Interviewer: The target is FN3con: MHHHHHHLVPRGSPSPPGNLRVTDVTSTSVTLSWEPPPGPITGYRVEYREAGGEWKEVTVPGSETSYTVTGLKPGTEYEFRVRAVNGAGEGPPSSVSVTT

The starting nanobody, numbered sequentially like the target, is: QVQLQESGGGLEQPGGSLRLSCATSGVISSLPGVGWYRQAPGKQRELVATFFRTGSTKYADFVEGRFTISRDNAKNTVYLQMNGLRPEDTAVYYCHAAEDEPRLGATVKYWGQGTQVTVSS

Backbone model:
């Protein structure tokens, strides 16, 4: 309930990571790569789920632009989202889906 | 790599109309499918409509003839014309595109950022 705090100067949360792509797929893993959005980035949230499933989340350091999600079920479609995080907060995600 | 940007969402009255647009960074006519999904708060993302490379289209049953998907190859843009809007159409609408990745032996689906559609009750 912070939408009307008059002492806050709005500073944008980060833009979505650029060029999110799948760089490798195995039966049990997916490797994602992306480009940092403009400005200083302190981290990324990598979120994933199988269709209809609950989101799982991993925090990645802001110095990284790639991550491999492991422990996935074979032959299963997964959605992946990557959000950038800066001092103002977490931004909207870039998203891809692929089947292992 | 396909980048997608939605626009055209907003607030509308029941029975009103909106036209959503999704600009693609690639050659839209070469993509196996482009289309729209939606997600209401607390619900799963669900298909709304798909425009296939062949020119055929598919709609979810809940569309009931109210929405029309179209593709403009020259502008690399897909549209969703939404007529007869109802409060239950309130959701974030996502553009999506499929792309074959032969190097990976896979088809990857790319998603846009989403555009909010709100239909007052």
């Amino acid at each position: 309930m912070h939408h009307h705090h008059h002492h806050l100067v709005p500073r944008g949360s980060p833009s979505p990571p650029g060029n999110l792509r799948v760089t490798d797929v195995t039966s049990t893993s997916v490797t994602l790569s992306w480009e940092p959005p403009p400005g200083p980035i302190t981290g990324y949230r990598v979120e994933y789920r199988e269709a209809g499933g609950e989101w799982k989340e991993v925090t990645v350091p802001g110095s990284e632009t790639s991550y491999t999600v492991t422990g996935l079920k074979p032959g299963t479609e997964y959605e992946f989202r990557v959000r950038a995080v800066n001092g103002a907060g977490e931004g909207p995600p870039s998203s891809v889906s692929v089947t292992t | 790599q396909v980048q997608l940007q939605e626009s055209g969402g907003g607030l509308e009255q029941p029975g009103g109309s909106l036209r959503l647009s999704c600009a693609t960074s690639g050659v839209i006519s070469s993509l196996p499918g482009v289309g729209w999904y939606r997600q209401a708060p607390g619900k799963q993302r669900e298909l709304v409509a798909t425009f296939f490379r062949t020119g055929s289209t598919k709609y979810a049953d809940f569309v009931e003839g109210r929405f029309t998907i179209s593709r403009d190859n020259a502008k690399n843009t897909v549209y969703l014309q939404m007529n007869g809007l109802r409060p239950e159409d309130t959701a974030v609408y996502y553009c999506h595109a499929a792309e074959d990745e032969p190097r990976l032996g896979a088809t990857v689906k790319y998603w846009g950022q989403g555009t909010q559609v709100t239909v007052s009750s």

Designer: Every complex here is a computed model, so the outcomes are predictions rather than measurements.

Interviewer: What does T107→F do in the nanobody's CDR3?

Designer: It makes binding less likely, by the model. T107 only grazes the target's S97 and V98, and with phenylalanine there is no dependable placement of the nanobody. So light a contact says little about why, though the ring may be awkward for the loop to accommodate.

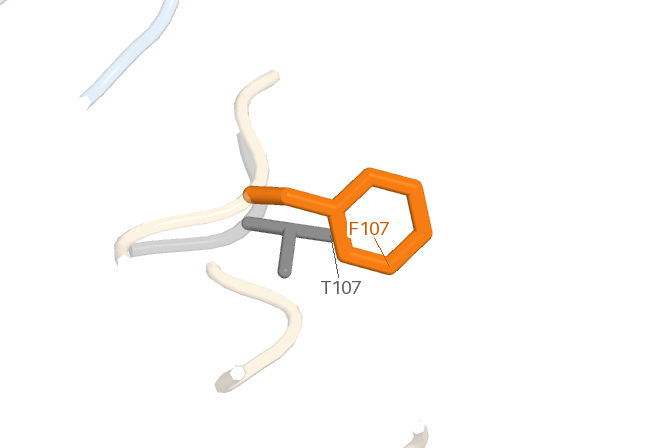
T107→F, with no target residue near enough to draw; close-ups show the old side chain in gray, the new in orange and target residues in blue. The close-ups each come from a single predicted structure, whose polar contacts are dashed; the discussion ignores those that don't recur across predictions.

Interviewer: And V108→L, next door?

Designer: The model rates this candidate less likely to bind than the parent sequence. V108 nestles against the target's V22, V96 and V98, a hydrophobic patch on its strands. Leucine is also hydrophobic, yet gives no reliable complex. I infer that its extra length or different branching spoils a close fit.

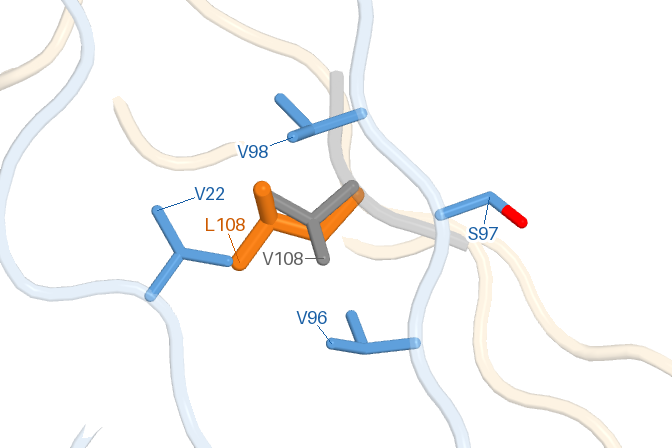
V108→L beside the target's V22, V96, S97 and V98.

Interviewer: What about Y110→F, also in CDR3?

Designer: Binding is again predicted to be less likely. Y110 rests against the target's V96. Phenylalanine keeps the ring and drops only the hydroxyl, but the binding arrangement becomes uncertain. That hydroxyl has no steady hydrogen bond to the target here, so the contacts don't explain the loss.

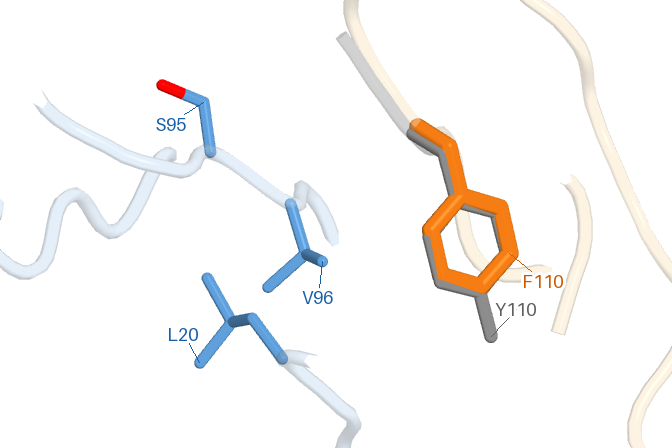
Y110→F with the target's L20, S95 and V96.

Interviewer: How does K109→N fare?

Designer: It is less likely to bind, by the model. This CDR3 lysine forms a salt bridge with the target's E77, lies against its S97 and makes a backbone hydrogen bond with that same serine. With asparagine, no convincing complex emerges. The backbone could in principle still pair, so the shorter, uncharged side chain is the probable cause.

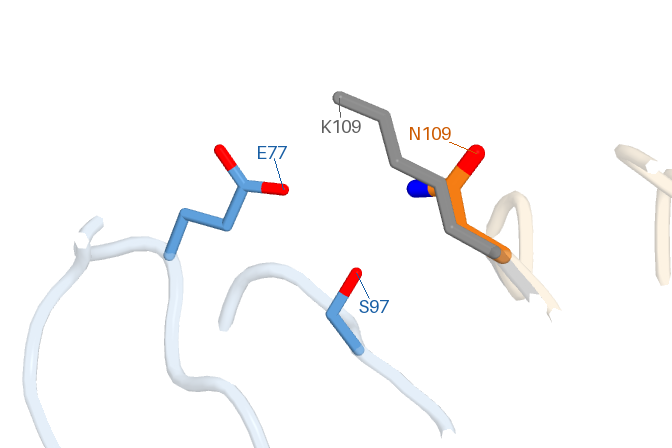
K109→N near the target's E77 and S97.

Interviewer: What happens with A106→V in the same loop?

Designer: This candidate is more likely to bind, by the model, and becomes the parent sequence. Alanine just brushes the target's V98, whereas valine sits firmly against it and also reaches the target's V25. The added methyl groups seem to fill spare room and extend the hydrophobic contact.

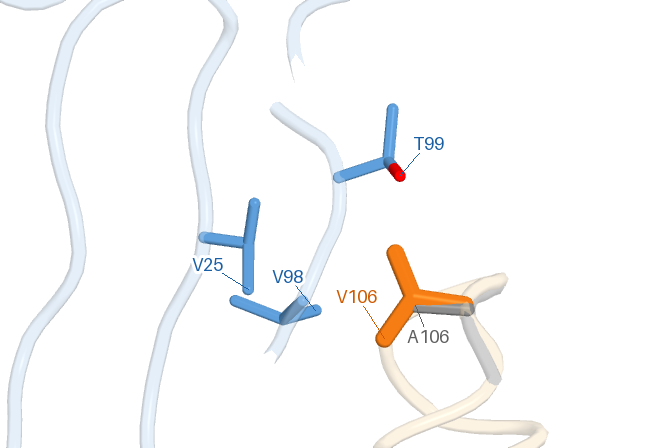
A106→V among the target's V25, V98 and T99.

Interviewer: And taking that position on with V106→L?

Designer: The prediction is that binding becomes far less likely. Valine's fit against the target's V25 and V98 gives way to an unresolved complex. The position appears to have a size optimum, with alanine underfilling it and leucine too long or differently shaped. Valine stays.

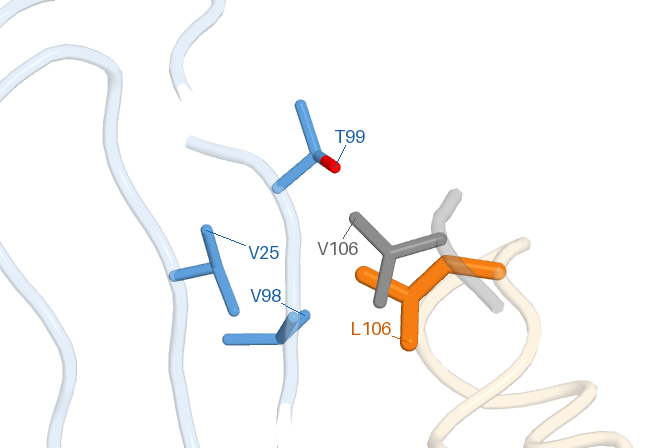
V106→L with the target's V25, V98 and T99.

Interviewer: What does L104→I do, earlier in CDR3?

Designer: It leaves the nanobody less likely to bind in the model. Leucine lies along the target's V22, T23 and D24, and isoleucine touches the same residues, so the contacts alone don't account for it. Branching closer to the backbone may suit the loop or that surface less well.

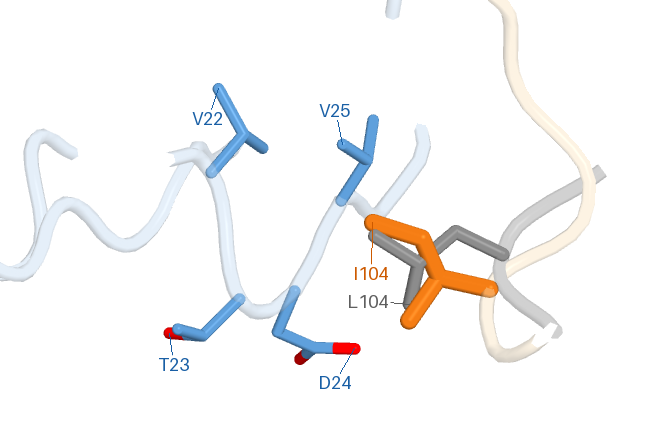
L104→I alongside the target's V22, T23, D24 and V25.

Interviewer: How about T107→D?

Designer: By the model, that candidate is far less likely to bind. The threonine's faint contact with the target's S97 and V98 is replaced by no trustworthy pose at all. A charge may be costly beside the hydrophobic contacts, but phenylalanine also lost, so threonine's small, branched shape could be what helps the loop.

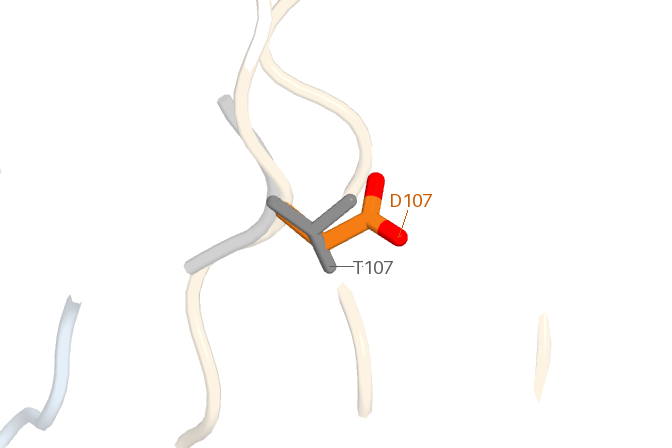
T107→D, with no target residue close enough to show.

Interviewer: And L104→G?

Designer: Predicted binding becomes much less likely. Glycine removes the side chain that covers the target's V22, T23 and D24, and the model cannot settle on a complex. It also makes the backbone more flexible, which may add to the cost of holding CDR3 in place.

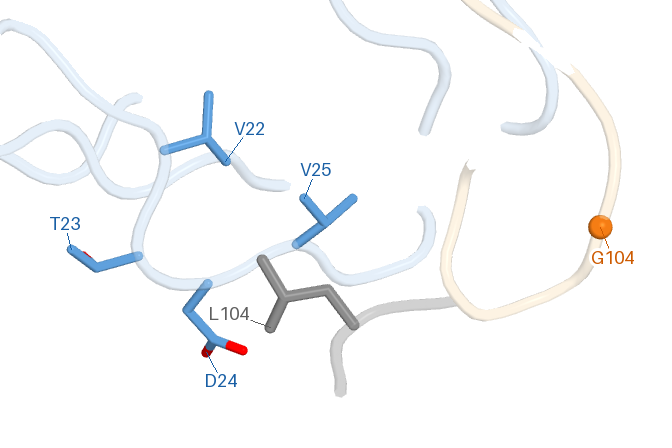
L104→G, laid onto the parent sequence's pose, with the target's V22, T23, D24 and V25.

Interviewer: What comes of K109→D and Y110→W together?

Designer: The pair is far less likely to bind, by the model. In the parent sequence, K109 pairs with the target's E77 and the backbone of its S97, while Y110 leans on its V96. The candidate has no dependable pose. Aspartate could repel E77 and tryptophan could crowd the site, but neither can be singled out.

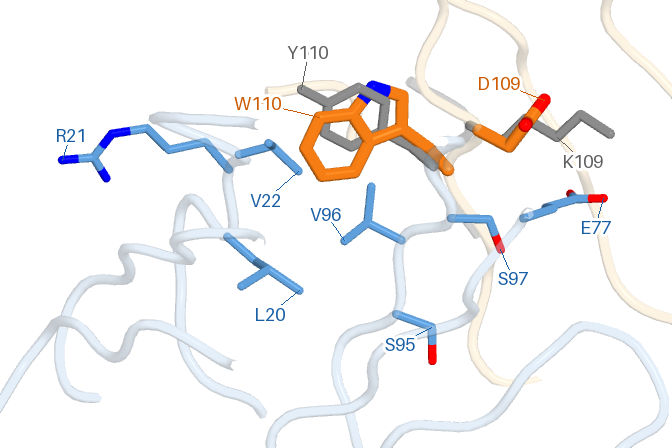
K109→D and Y110→W with target residues including E77, V96 and S97.

Interviewer: What about L104→A?

Designer: The model finds it less likely to bind. Alanine still meets the target's V22 and D24 but no longer its T23. Other contacts shift too: the nanobody's Q1 and Y110 gain hydrogen bonds to the backbone of the target's L20, while its framework W111 loses a backbone hydrogen bond to the target's S95 and contact with V96. Shrinking this side chain seems to reseat the nanobody, and the new bonds apparently don't compensate.

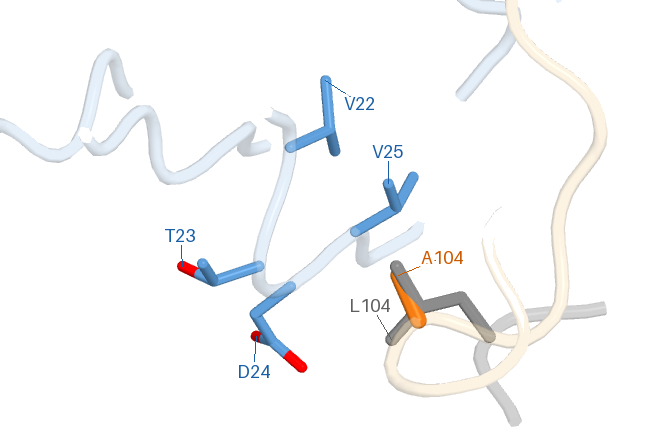
L104→A next to the target's V22, T23, D24 and V25.

Interviewer: How does T107→F behave now that the parent sequence carries V106?

Designer: Here it is far less likely to bind, by the model. Threonine still only skims the target's S97 and V98, and phenylalanine again leaves the complex uncertain. The neighboring valine does not make the ring acceptable.

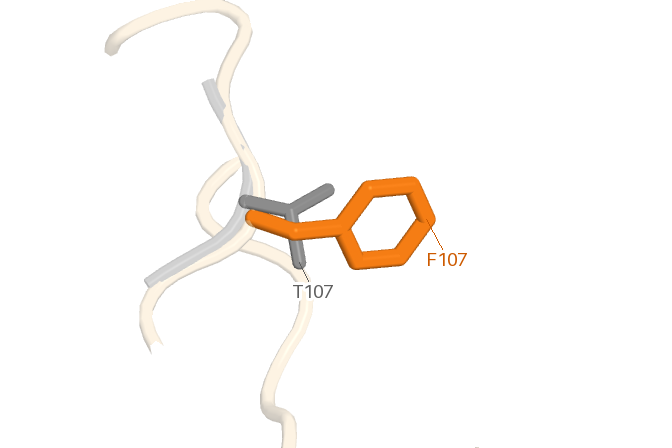
T107→F in the V106 background, with no target residue near enough to draw.

Interviewer: And E99→L, near the start of CDR3?

Designer: Binding is predicted to be more likely, so L99 joins V106 in the parent sequence. Neither glutamate nor leucine keeps a lasting contact with the target, so the interface doesn't explain the gain. Replacing a charge with a hydrophobic group might help the loop hold its shape.

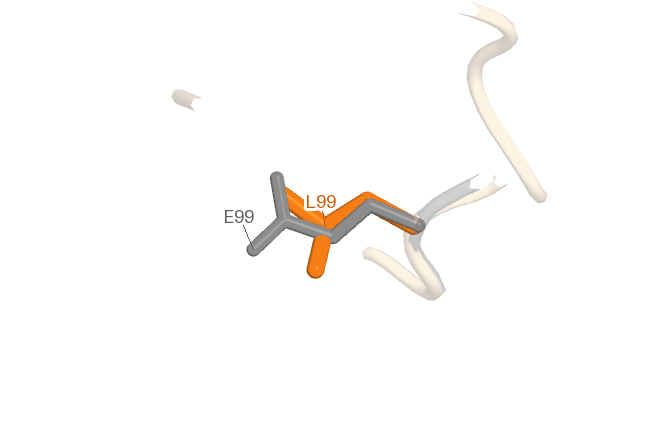
E99→L, with no target residue within drawing distance.

Interviewer: What does L104→R give?

Designer: A candidate far less likely to bind, by the model. Leucine spans the target's V22, T23 and D24. Arginine might seem a natural partner for that aspartate, but no reliable complex forms. With isoleucine, alanine and glycine also losing, leucine's particular nonpolar shape seems to matter more than a possible charge pair.

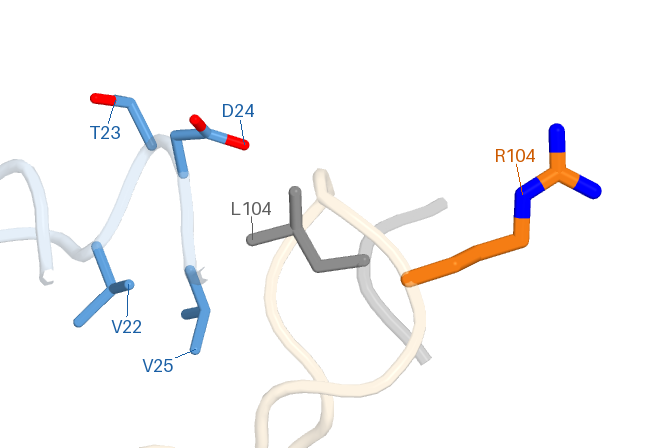
L104→R, laid onto the parent sequence's pose, with the target's V22, T23, D24 and V25.

Interviewer: And V106→L with L99 in place?

Designer: Once more, the model makes binding far less likely. In this parent sequence V106 rests on the target's V98, and leucine leaves the nanobody without a clear placement. The same result in both backgrounds supports a tight limit on shape here.

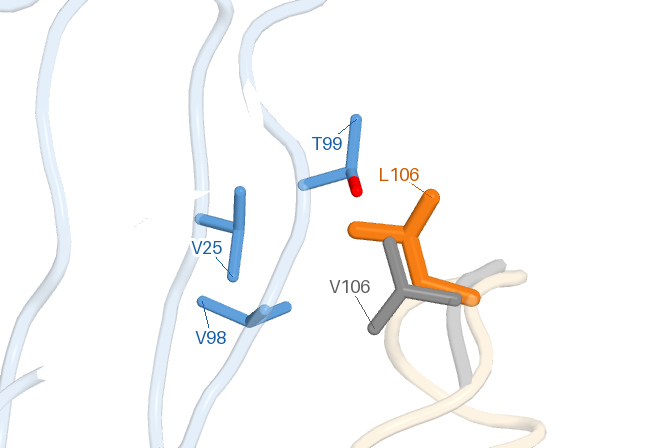
V106→L in the L99 background, near the target's V25, V98 and T99.

Interviewer: How do R103→M and Y110→N do as a pair in CDR3?

Designer: Together they are much less likely to bind in the model. R103 hydrogen bonds to the backbone of the target's T23, whereas methionine holds no lasting contact. Y110's firm contact with the target's V96 dwindles to asparagine's light touch on S95 and V96. Either loss could matter, and this candidate cannot separate them.

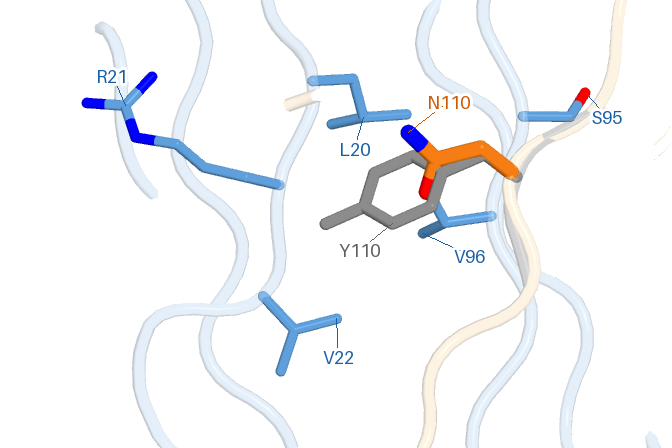
Y110→N with the target's L20, R21, V22, S95 and V96.

Interviewer: What about F52→P in CDR2 combined with A98→D in CDR3?

Designer: This candidate is far more likely to bind, by the model, and both mutations enter the parent sequence. Neither position has a sustained target contact before or after, and the nanobody's K109 even loses its salt bridge with the target's E77, so the contacts don't explain the result. Proline restricts the backbone and aspartate could form internal hydrogen bonds, which might help position the loops, but neither mutation can take the credit alone.

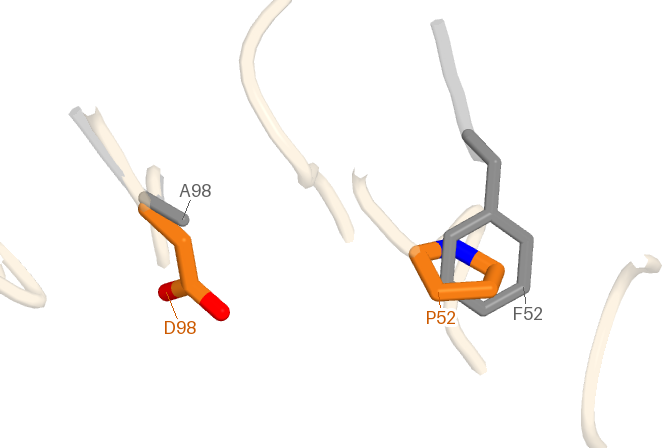
F52→P and A98→D, with no target residue close enough to draw.

Interviewer: And Y110→T?

Designer: The model rates it far less likely to bind. Tyrosine presses on the target's V96, while threonine only just reaches its S95 and V96. The nanobody's K109 also stops lying against the target's S97. The large side chain probably helps seat its neighbor too, although the earlier phenylalanine result suggests a ring alone is not enough.

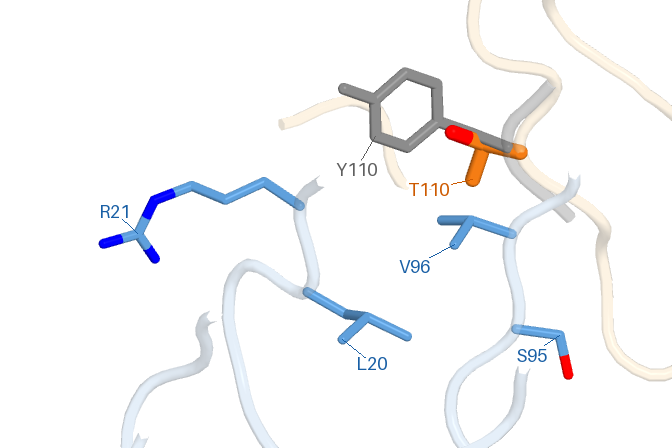
Y110→T beside the target's L20, R21, S95 and V96.

Interviewer: Which design comes out best overall?

Designer: The one carrying F52→P, A98→D, E99→L and A106→V. It is predicted to be far more likely to bind than the start, with a confidently modeled interface. Its sequence is: QVQLQESGGGLEQPGGSLRLSCATSGVISSLPGVGWYRQAPGKQRELVATFPRTGSTKYADFVEGRFTISRDNAKNTVYLQMNGLRPEDTAVYYCHADLDEPRLGVTVKYWGQGTQVTVSS

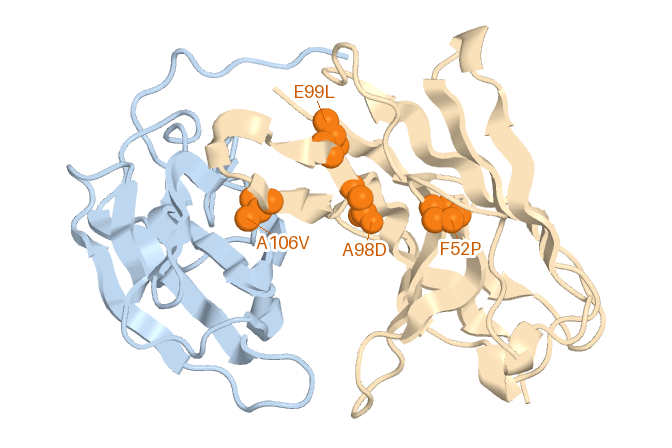
The final complex, with the target in pale blue, the nanobody in pale orange and side chains that differ from the start as orange spheres.

Interviewer: So what does this target want from a binder?

Designer: The predictions favor closely fitted hydrophobic side chains on the target's V22, V25, V96 and V98. In this nanobody that means leucine at 104, valine at 106 and 108, and tyrosine at 110. Around them, the nanobody's K109 and W111 pair their backbones with the target's S97 and S95, with W111 also covering V96. Lysine is preferred to asparagine at 109, though its salt bridge is absent from the best design. The nanobody's R103 and Q113 hydrogen bond to the backbone of the target's T23 and P93, and its R45 pairs with the target's E79, but none of those is tested alone.

The predictions disfavor leucine at nanobody positions 106 and 108, a smaller, rebranched or charged residue at 104, phenylalanine or aspartate in place of T107, and even modest changes to Y110. They also favor L99 and the P52 and D98 pair, so positions with no steady target contact deserve attention too.